A protein surface that mixes oily side chains with polar and charged ones sets a binder two tasks at once: covering the nonpolar patches closely, and giving partners to any polar groups that it shields from water. The site studied here was such a surface, a largely helical face of a protein adenylyltransferase from Methanospirillum, possibly a single domain of the full protein. The binder was a nanobody. Both the structures and each substitution's effect on binding were predicted computationally, not measured.

Target sequence: MTSAIKSEEIFSTLHHSLNVVKERYHVDKLALFGSRARGDAHDDSDIDILVDFAPGADLLDLSGLKLYYEDIFGRTVDVVPRRAIRQELREAILADAIEI

Starting nanobody: QVQLQESGGGSVQAGGSLTLSCAASGYTDIIIEMGWFRQAPGKENEGVAAIILFVSRITYADSVKGRFTISRDNAKDTVYLRMNSLKPEDTAIYYCASSPIPFGLSGDYDYWGQGTQVTVSS

Here is the predicted structure of the unmutated complex.
């Protein structure tokens, strides 16, 4: 319903928010994956984020991180822990992932 | 620490226009959202407009929609509030605020400027 989001804006936002989410949600690393990382997304595509959490993170950190980025981007954001990637999808997802 | 400096306030007659500026300095890398708030004498602080930087998502209070425009400088942590068709009811101290968390028009922002007076006379 609102404006489209370009991949450049997504990358810029993730870079500028990295230190915030490291501190607030026990994030170690972020990567963009899926159609936004491949460059074949349209402007209303979902945003797929791969996350490595620091030790001690819990489900509140995961849900908090998802809500944080959904607030910022105004659309669905799928936050997937790297350790939760299904084995049969792992190679494809990691091949396309762009580390933040 | 983030510091915010407003400018552009002043006095105008009803129907006039003003543009406010807010420049952020310090650890600006953590700023995700900037907003304008105002407080008239004897009233609560109220949100006027907010912008989430880098994605340019904008929220306005109903009372200013169509009259006020928030925008940002692409290269800098500076936001503007262009105020057109001003009314005496817009008289207030206007504050710039910033946050690493999107709060929209809620007053929970982390960093605040010192304010600039806008006076609209009949």
């Amino acid at each position: 319903m609102t404006s489209a989001i370009k991949s450049e804006e997504i990358f810029s936002t993730l870079h500028h928010s990295l230190n915030v989410v490291k501190e607030r949600y026990h994030v170690d690393k972020l990567a963009l994956f899926g159609s936004r990382a491949r460059g074949d997304a349209h402007d209303d595509s979902d945003i797929d984020i791969l996350v490595d959490f620091a030790p001690g993170a819990d489900l509140l950190d995961l849900s908090g991180l998802k809500l944080y980025y959904e607030d910022i981007f105004g659309r669905t954001v799928d936050v997937v822990p790297r350790r939760a990637i299904r084995q049969e999808l792992r190679e494809a997802i990691l091949a396309d992932a762009i580390e933040i | 620490q983030v510091q915010l400096q407003e400018s552009g306030g002043g006095s105008v007659q009803a129907g006039g226009s003003l543009t406010l500026s807010c420049a952020a300095s310090g650890y600006t890398d953590i700023i995700i959202e900037m907003g304008w708030f105002r407080q008239a004498p004897g009233k609560e602080n109220e949100g006027v407009a907010a912008i989430i930087l880098f994605v340019s998502r904008i929220t306005y209070a109903d009372s200013v929609k169509g009259r006020f425009t928030i925008s940002r400088d692409n290269a800098k942590d500076t936001v503007y509030l262009r105020m057109n068709s001003l009314k005496p009811e817009d008289t207030a101290i206007y504050y710039c605020a910033s946050s690493p968390i999107p709060f929209g028009l809620s007053g929970d922002y982390d960093y605040w400027g010192q304010g600039t007076q806008v006076t609209v006379s009949s």

Residues are numbered sequentially along each chain, not by an antibody convention. In the starting model, the nanobody met the target through Ile30 and Ile32 in CDR1, Ile52, Phe54, Val55 and Arg57 in CDR2, and Pro100, Ile101 and Pro102 in CDR3. Each candidate was made from the best design so far, called the baseline, and compared with it.

The first candidate, R57E in CDR2, scored far below the baseline. Arg57 had donated a hydrogen bond to the backbone of the target's Asp71 and lain against Phe73 and Gly74. With glutamate, the model found no reliable binding arrangement. Glutamate cannot donate that bond and brings a negative charge toward an acidic residue, either of which could explain the loss.

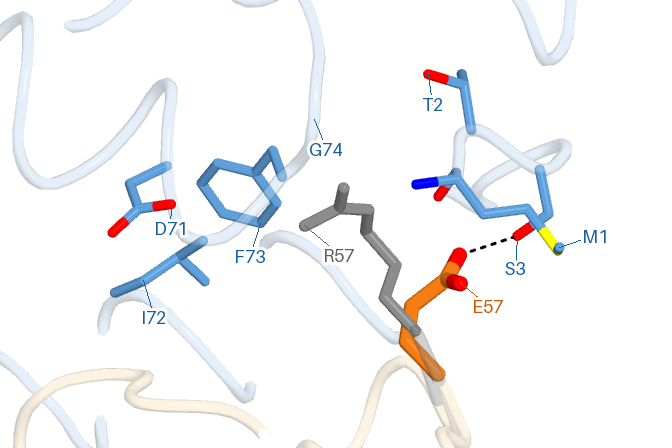
R57E is shown near target residues Asp71, Ile72, Phe73 and Gly74, with the old side chain in gray, the new one in orange and the target's residues in blue. Dashes in these pictures mark polar contacts in a single prediction; some don't hold up in repeat predictions, and the text doesn't count them.

V55S, also in CDR2, was disfavored by the calculation. Val55 had rested on the target's Ile5 and Phe73, whereas the serine variant could not be placed with confidence. A small, polar side chain was probably a poor cover for these hydrophobic neighbors.

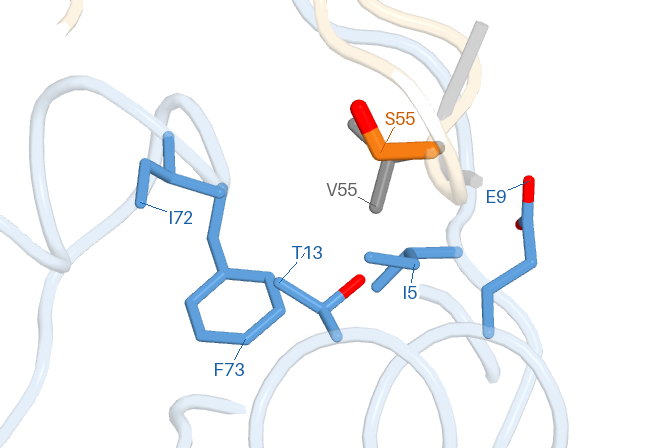
V55S is shown with target residues Ile5, Ile72 and Phe73.

Predicted affinity fell with I32L in CDR1. Ile32 had fitted against Ser17 and Ile72 of the target, and with leucine the position of the nanobody became uncertain. The two residues are isomers, so the difference likely lay in shape: isoleucine branches at the beta carbon, next to the backbone, and leucine one carbon farther out.

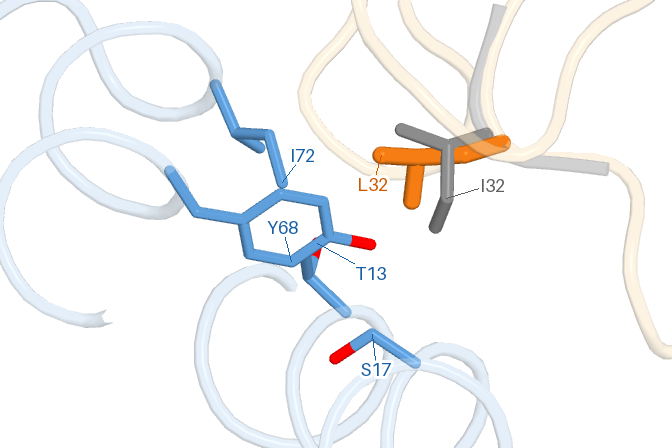
I32L is shown with target residues Ser17, Tyr68 and Ile72.

I30D, in the same loop, was predicted to be highly advantageous. Ile30 had made a nonpolar contact with the target's Val20, and aspartate formed a hydrogen bond to Asn19 instead. The position seemed better suited to a short polar group, which could pair with the asparagine amide or remain in water. This candidate became the baseline.

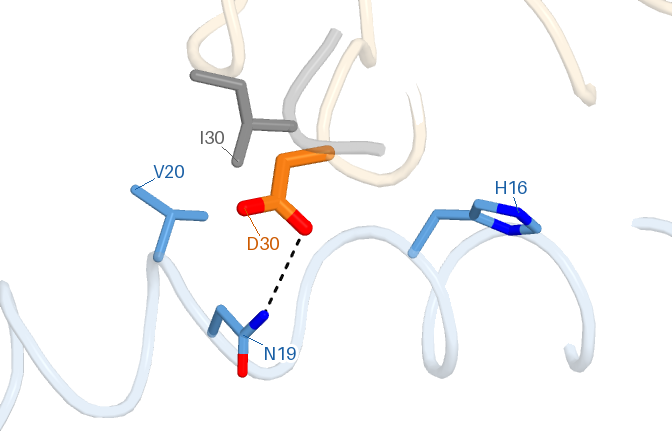
I30D is shown with target residues His16, Asn19 and Val20.

With F54T in CDR2, predicted affinity rose. Phe54 had leaned on the target's Ser12 and His16. Threonine kept those contacts and both packed against and hydrogen-bonded to Thr13. Elsewhere, the backbone of the binder's Asp29 gained a hydrogen bond to His16, and Val55 lay against the target's Ile72 as well as Ile5. The smaller residue may have let the loops settle closer to this polar stretch of helix. F54T was carried forward alongside I30D.

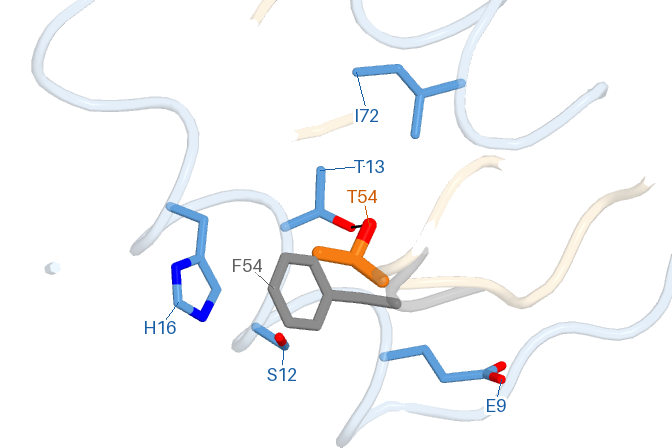
F54T is shown with target residues Ser12, Thr13 and His16.

T54S scored far below the new baseline. Serine retained the hydrogen bond to the target's Thr13 and the packing on Ser12 and Thr13, but no longer reached His16, and the binder's Val55 lost its contact with Ile72. Serine is threonine without the methyl group, which suggested that this small piece of nonpolar surface mattered to the fit.

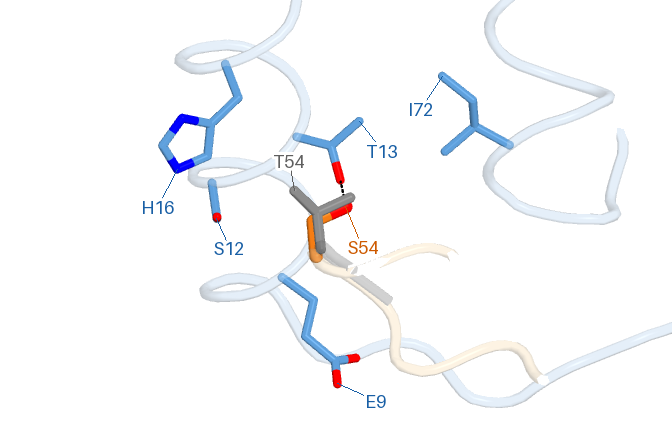
T54S is shown with target residues Ser12, Thr13 and His16.

The calculation strongly disfavored I32Y. In the baseline, Ile32 was nestled among the target's His16, Ser17 and Ile72, but the tyrosine variant yielded no dependable model of the complex. The ring was probably too large for a space in which even leucine had fared poorly.

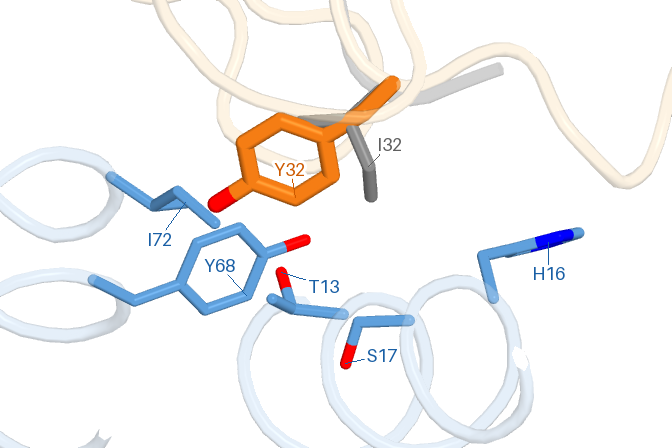
I32Y is shown laid onto the earlier design's pose, with target residues His16, Ser17 and Ile72.

In CDR3, I101L was predicted to be damaging. Ile101 had packed against the target's Arg24, and leucine did the same while also touching Tyr68. The contacts did not explain the decline, a reminder that touching more of the target does not guarantee a better prediction.

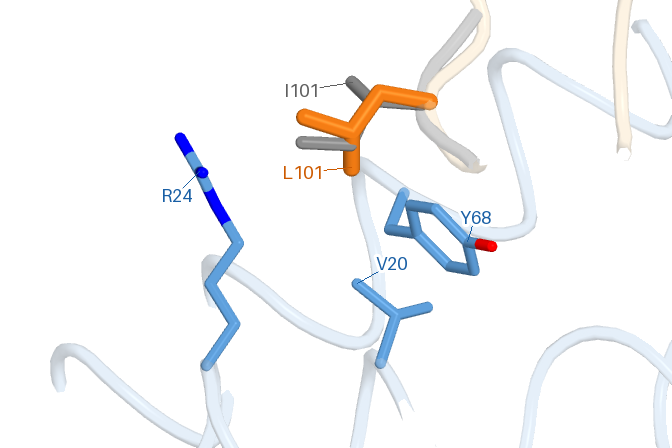
I101L is shown with target residues Val20, Arg24 and Tyr68.

I101F scored above the baseline. Where isoleucine had met only Arg24 of the target, phenylalanine spanned Val20, Arg24 and Tyr68. A flat aromatic ring can lie against an arginine's positive charge and pack with a tyrosine, which may be why it outperformed both aliphatic residues. I101F joined I30D/F54T in the baseline.

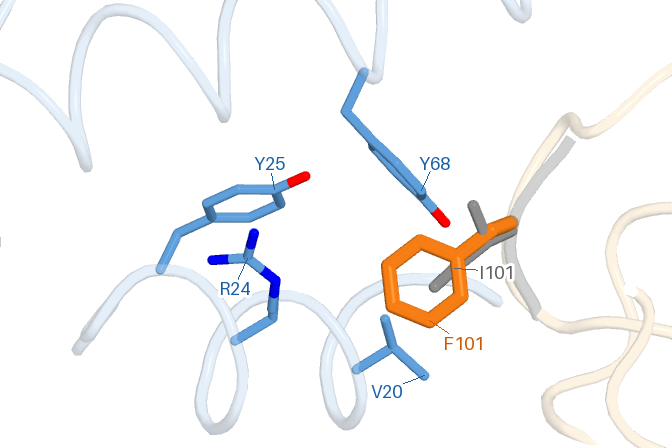
I101F is shown with target residues Val20, Arg24, Tyr25 and Tyr68.

Predicted affinity fell sharply with P100I, next door in CDR3. Like proline, isoleucine packed on the target's Val20 and made a backbone hydrogen bond to Tyr68. The changes lay elsewhere in the binder: Asp30 gained contact with Val20, while Ile32 lost His16, Val55 lost Ile5 and Phe101 lost Val20. Proline's ring restricts the backbone, so it may have held a loop shape on which the wider interface depended.

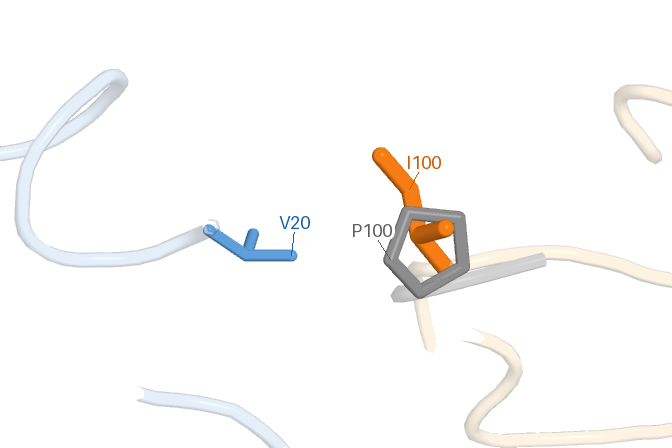
P100I is shown with target residue Val20.

R57Q was strongly disfavored by the calculation. In this baseline, Arg57 hydrogen-bonded to the backbone of both Asp71 and Ile72 in the target. Glutamine only grazed those residues and Phe73, and the binder's Val55 came away from Ile5. Since a neutral replacement also fared badly, charge repulsion was unlikely to be the whole story for glutamate. Arginine's reach and its hydrogen-bond donors appeared to matter.

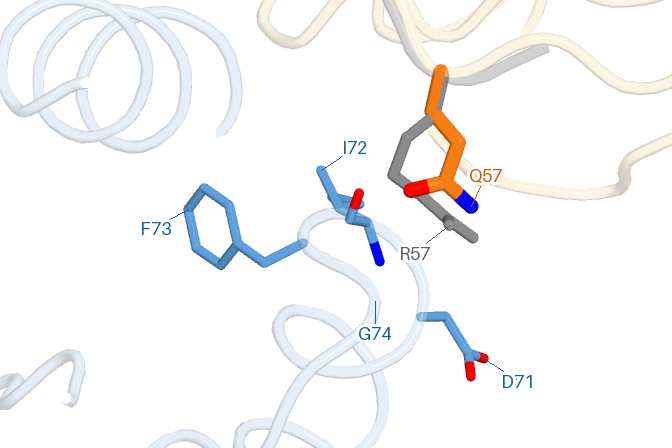
R57Q is shown with target residues Asp71, Ile72, Phe73 and Gly74.

L53F in CDR2 scored below the baseline by a large margin. Neither leucine nor phenylalanine made lasting contact with the target, although the binder's Ile32 lost its packing on His16. The contacts offered little explanation, and an indirect effect on how the loops sat together was only a possibility.

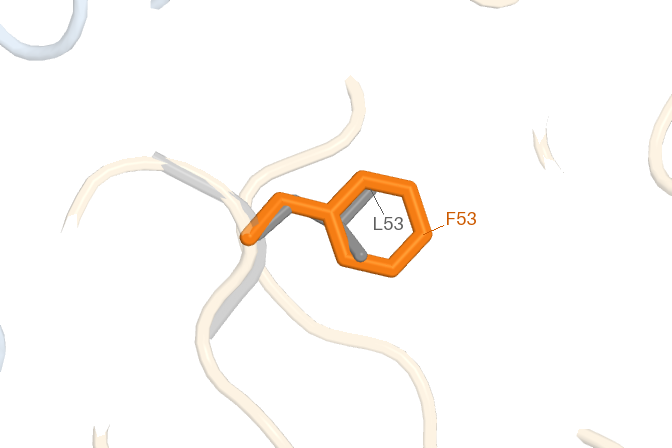
L53F is shown with no target residue close enough to be drawn.

P102I in CDR3 was predicted to be severely damaging. Pro102 had sat against the target's Tyr68, Asp71 and Ile72, and isoleucine kept the latter two but lost Tyr68. The binder's Thr54 also lost His16, while Asp30 came into contact with Val20. Proline probably supplied both a compact surface for the tyrosine and a restraint on the loop.

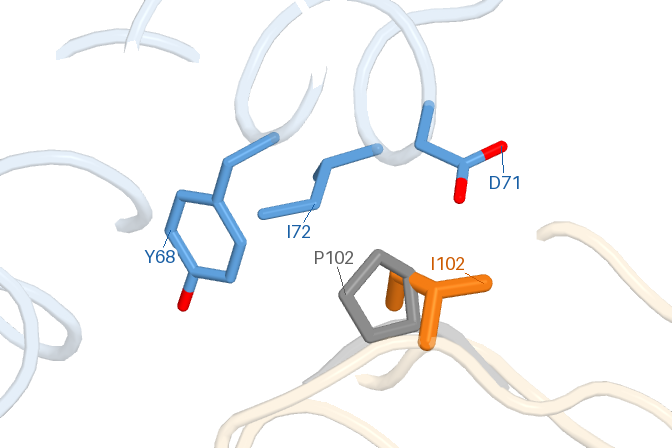
P102I is shown with target residues Tyr68, Asp71 and Ile72.

V55I was predicted to be tolerated, scoring about level with the baseline. Isoleucine preserved valine's packing on the target's Ile5 and Phe73 and extended to Glu9, while the binder's Thr54 lost contact with His16. There seemed to be room for an extra carbon but no net benefit from it, and Val55 stayed.

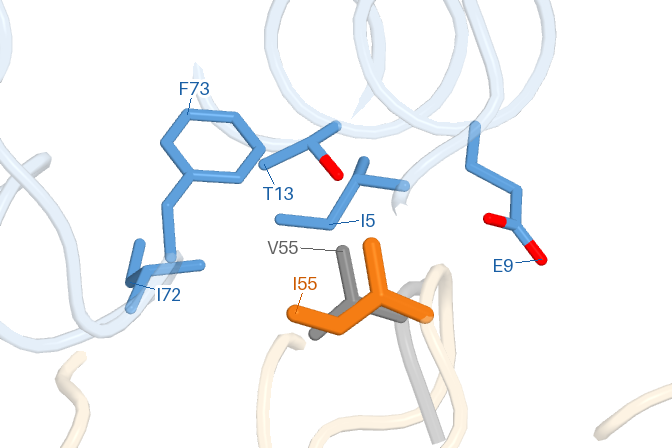
V55I is shown with target residues Ile5, Glu9 and Phe73.

T54V brought a steep fall in predicted affinity. Threonine had hydrogen-bonded to the target's Thr13 and packed on Thr13 and His16, whereas valine packed only on Glu9. Valine has nearly the same shape as threonine but no hydroxyl. Together with the serine result, this implied that the position needed both the hydroxyl and the methyl group.

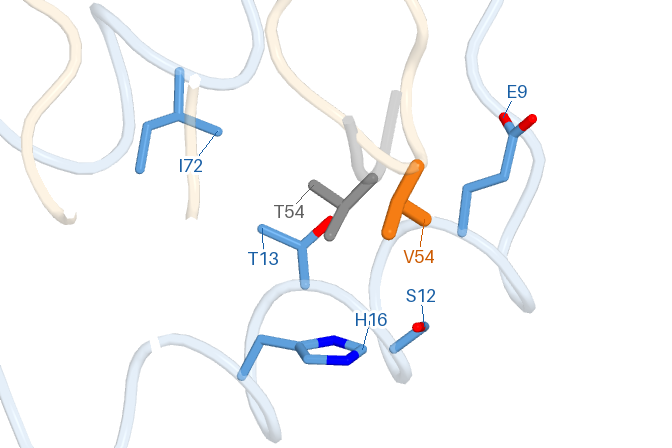
T54V is shown with target residues Glu9, Thr13 and His16.

The calculation went heavily against D30M. In this baseline, Asp30 merely brushed the target's His16 and Asn19, without the steady hydrogen bond seen earlier, and methionine only skimmed His16. Such faint contacts could not account for so large an effect. Still, aspartate had now outscored both isoleucine and methionine, consistent with a preference for polarity or negative charge here.

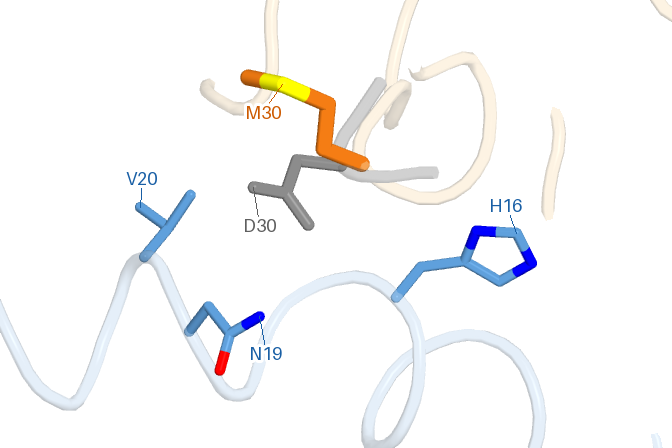
D30M is shown with target residues His16, Asn19 and Val20.

P100L scored far below the baseline. Leucine reproduced proline's packing on the target's Val20 and its backbone hydrogen bond to Tyr68, but the binder's Ile32 lost contact with His16. As with isoleucine, preserving the local contacts was not enough, which again pointed to a role for proline in shaping the loop.

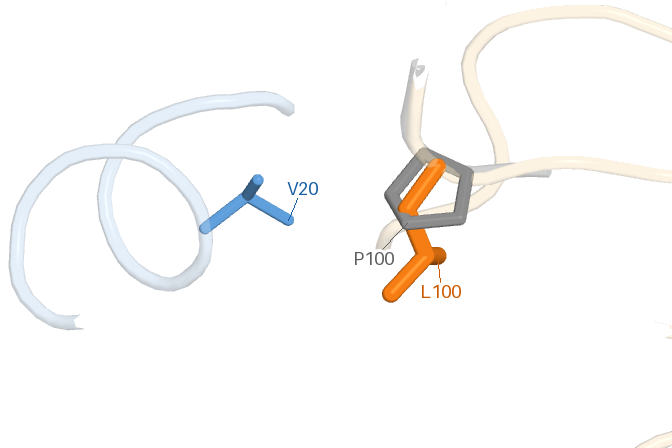
P100L is shown with target residue Val20.

Predicted affinity dropped greatly with V55F. Phenylalanine kept valine's contacts with the target's Ile5 and Phe73 and added Glu9 and Ile72. However, the binder's Arg57 lost its hydrogen bond to the Ile72 backbone, and Asp30 came against Val20. The bulky ring may have gained its contacts by nudging CDR2 out of position.

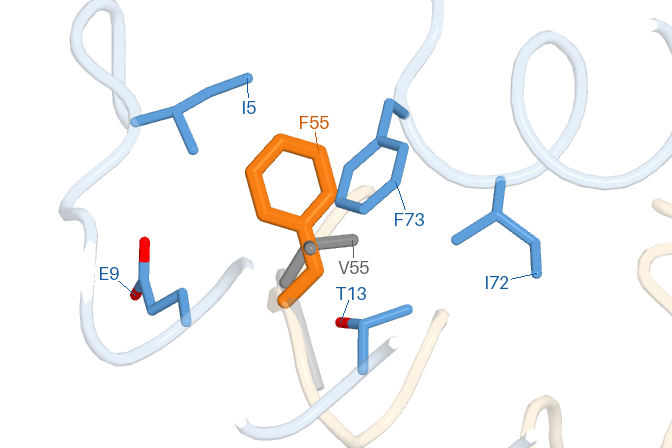
V55F is shown with target residues Ile5, Glu9, Ile72 and Phe73.

The best design overall was I30D/F54T/I101F. It scored far above the starting nanobody, and its interface was modelled with confidence, although whether it really binds remained unknown.

Final nanobody: QVQLQESGGGSVQAGGSLTLSCAASGYTDDIIEMGWFRQAPGKENEGVAAIILTVSRITYADSVKGRFTISRDNAKDTVYLRMNSLKPEDTAIYYCASSPFPFGLSGDYDYWGQGTQVTVSS

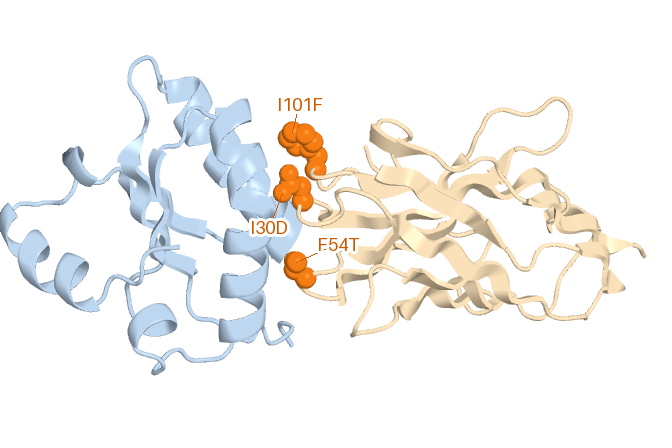
The whole final complex is shown with the target in pale blue, the binder in pale orange and the side chains that differ from the start as orange spheres.

For this target, the predictions favored compact, closely fitted hydrophobic residues around its Ile72 and Phe73. The binder's Ile32 bridged His16, Ser17 and Ile72, and Ile52, which was never varied, also lay on Ile72. Position 55 suited valine or isoleucine against Ile5 and Phe73. In CDR3, the calculation preferred prolines at 100 and 102, facing the target's Val20, Tyr68, Asp71 and Ile72, with an aromatic ring between them at 101 to cover Val20, Arg24 and Tyr68.

The favored polar residues were just as specific: threonine at 54 to bond with the target's Thr13 while packing on His16, arginine at 57 to reach the backbone of Asp71 and Ile72, and aspartate at 30 near Asn19, though its direct contact was not consistent. The predictions argued against aromatic bulk at binder positions 32, 53 and 55, leucine at 32 or 101, serine at 55, and hydrophobic residues at 30. They also argued against replacing either proline or Arg57, and against removing either the hydroxyl or the methyl group of Thr54.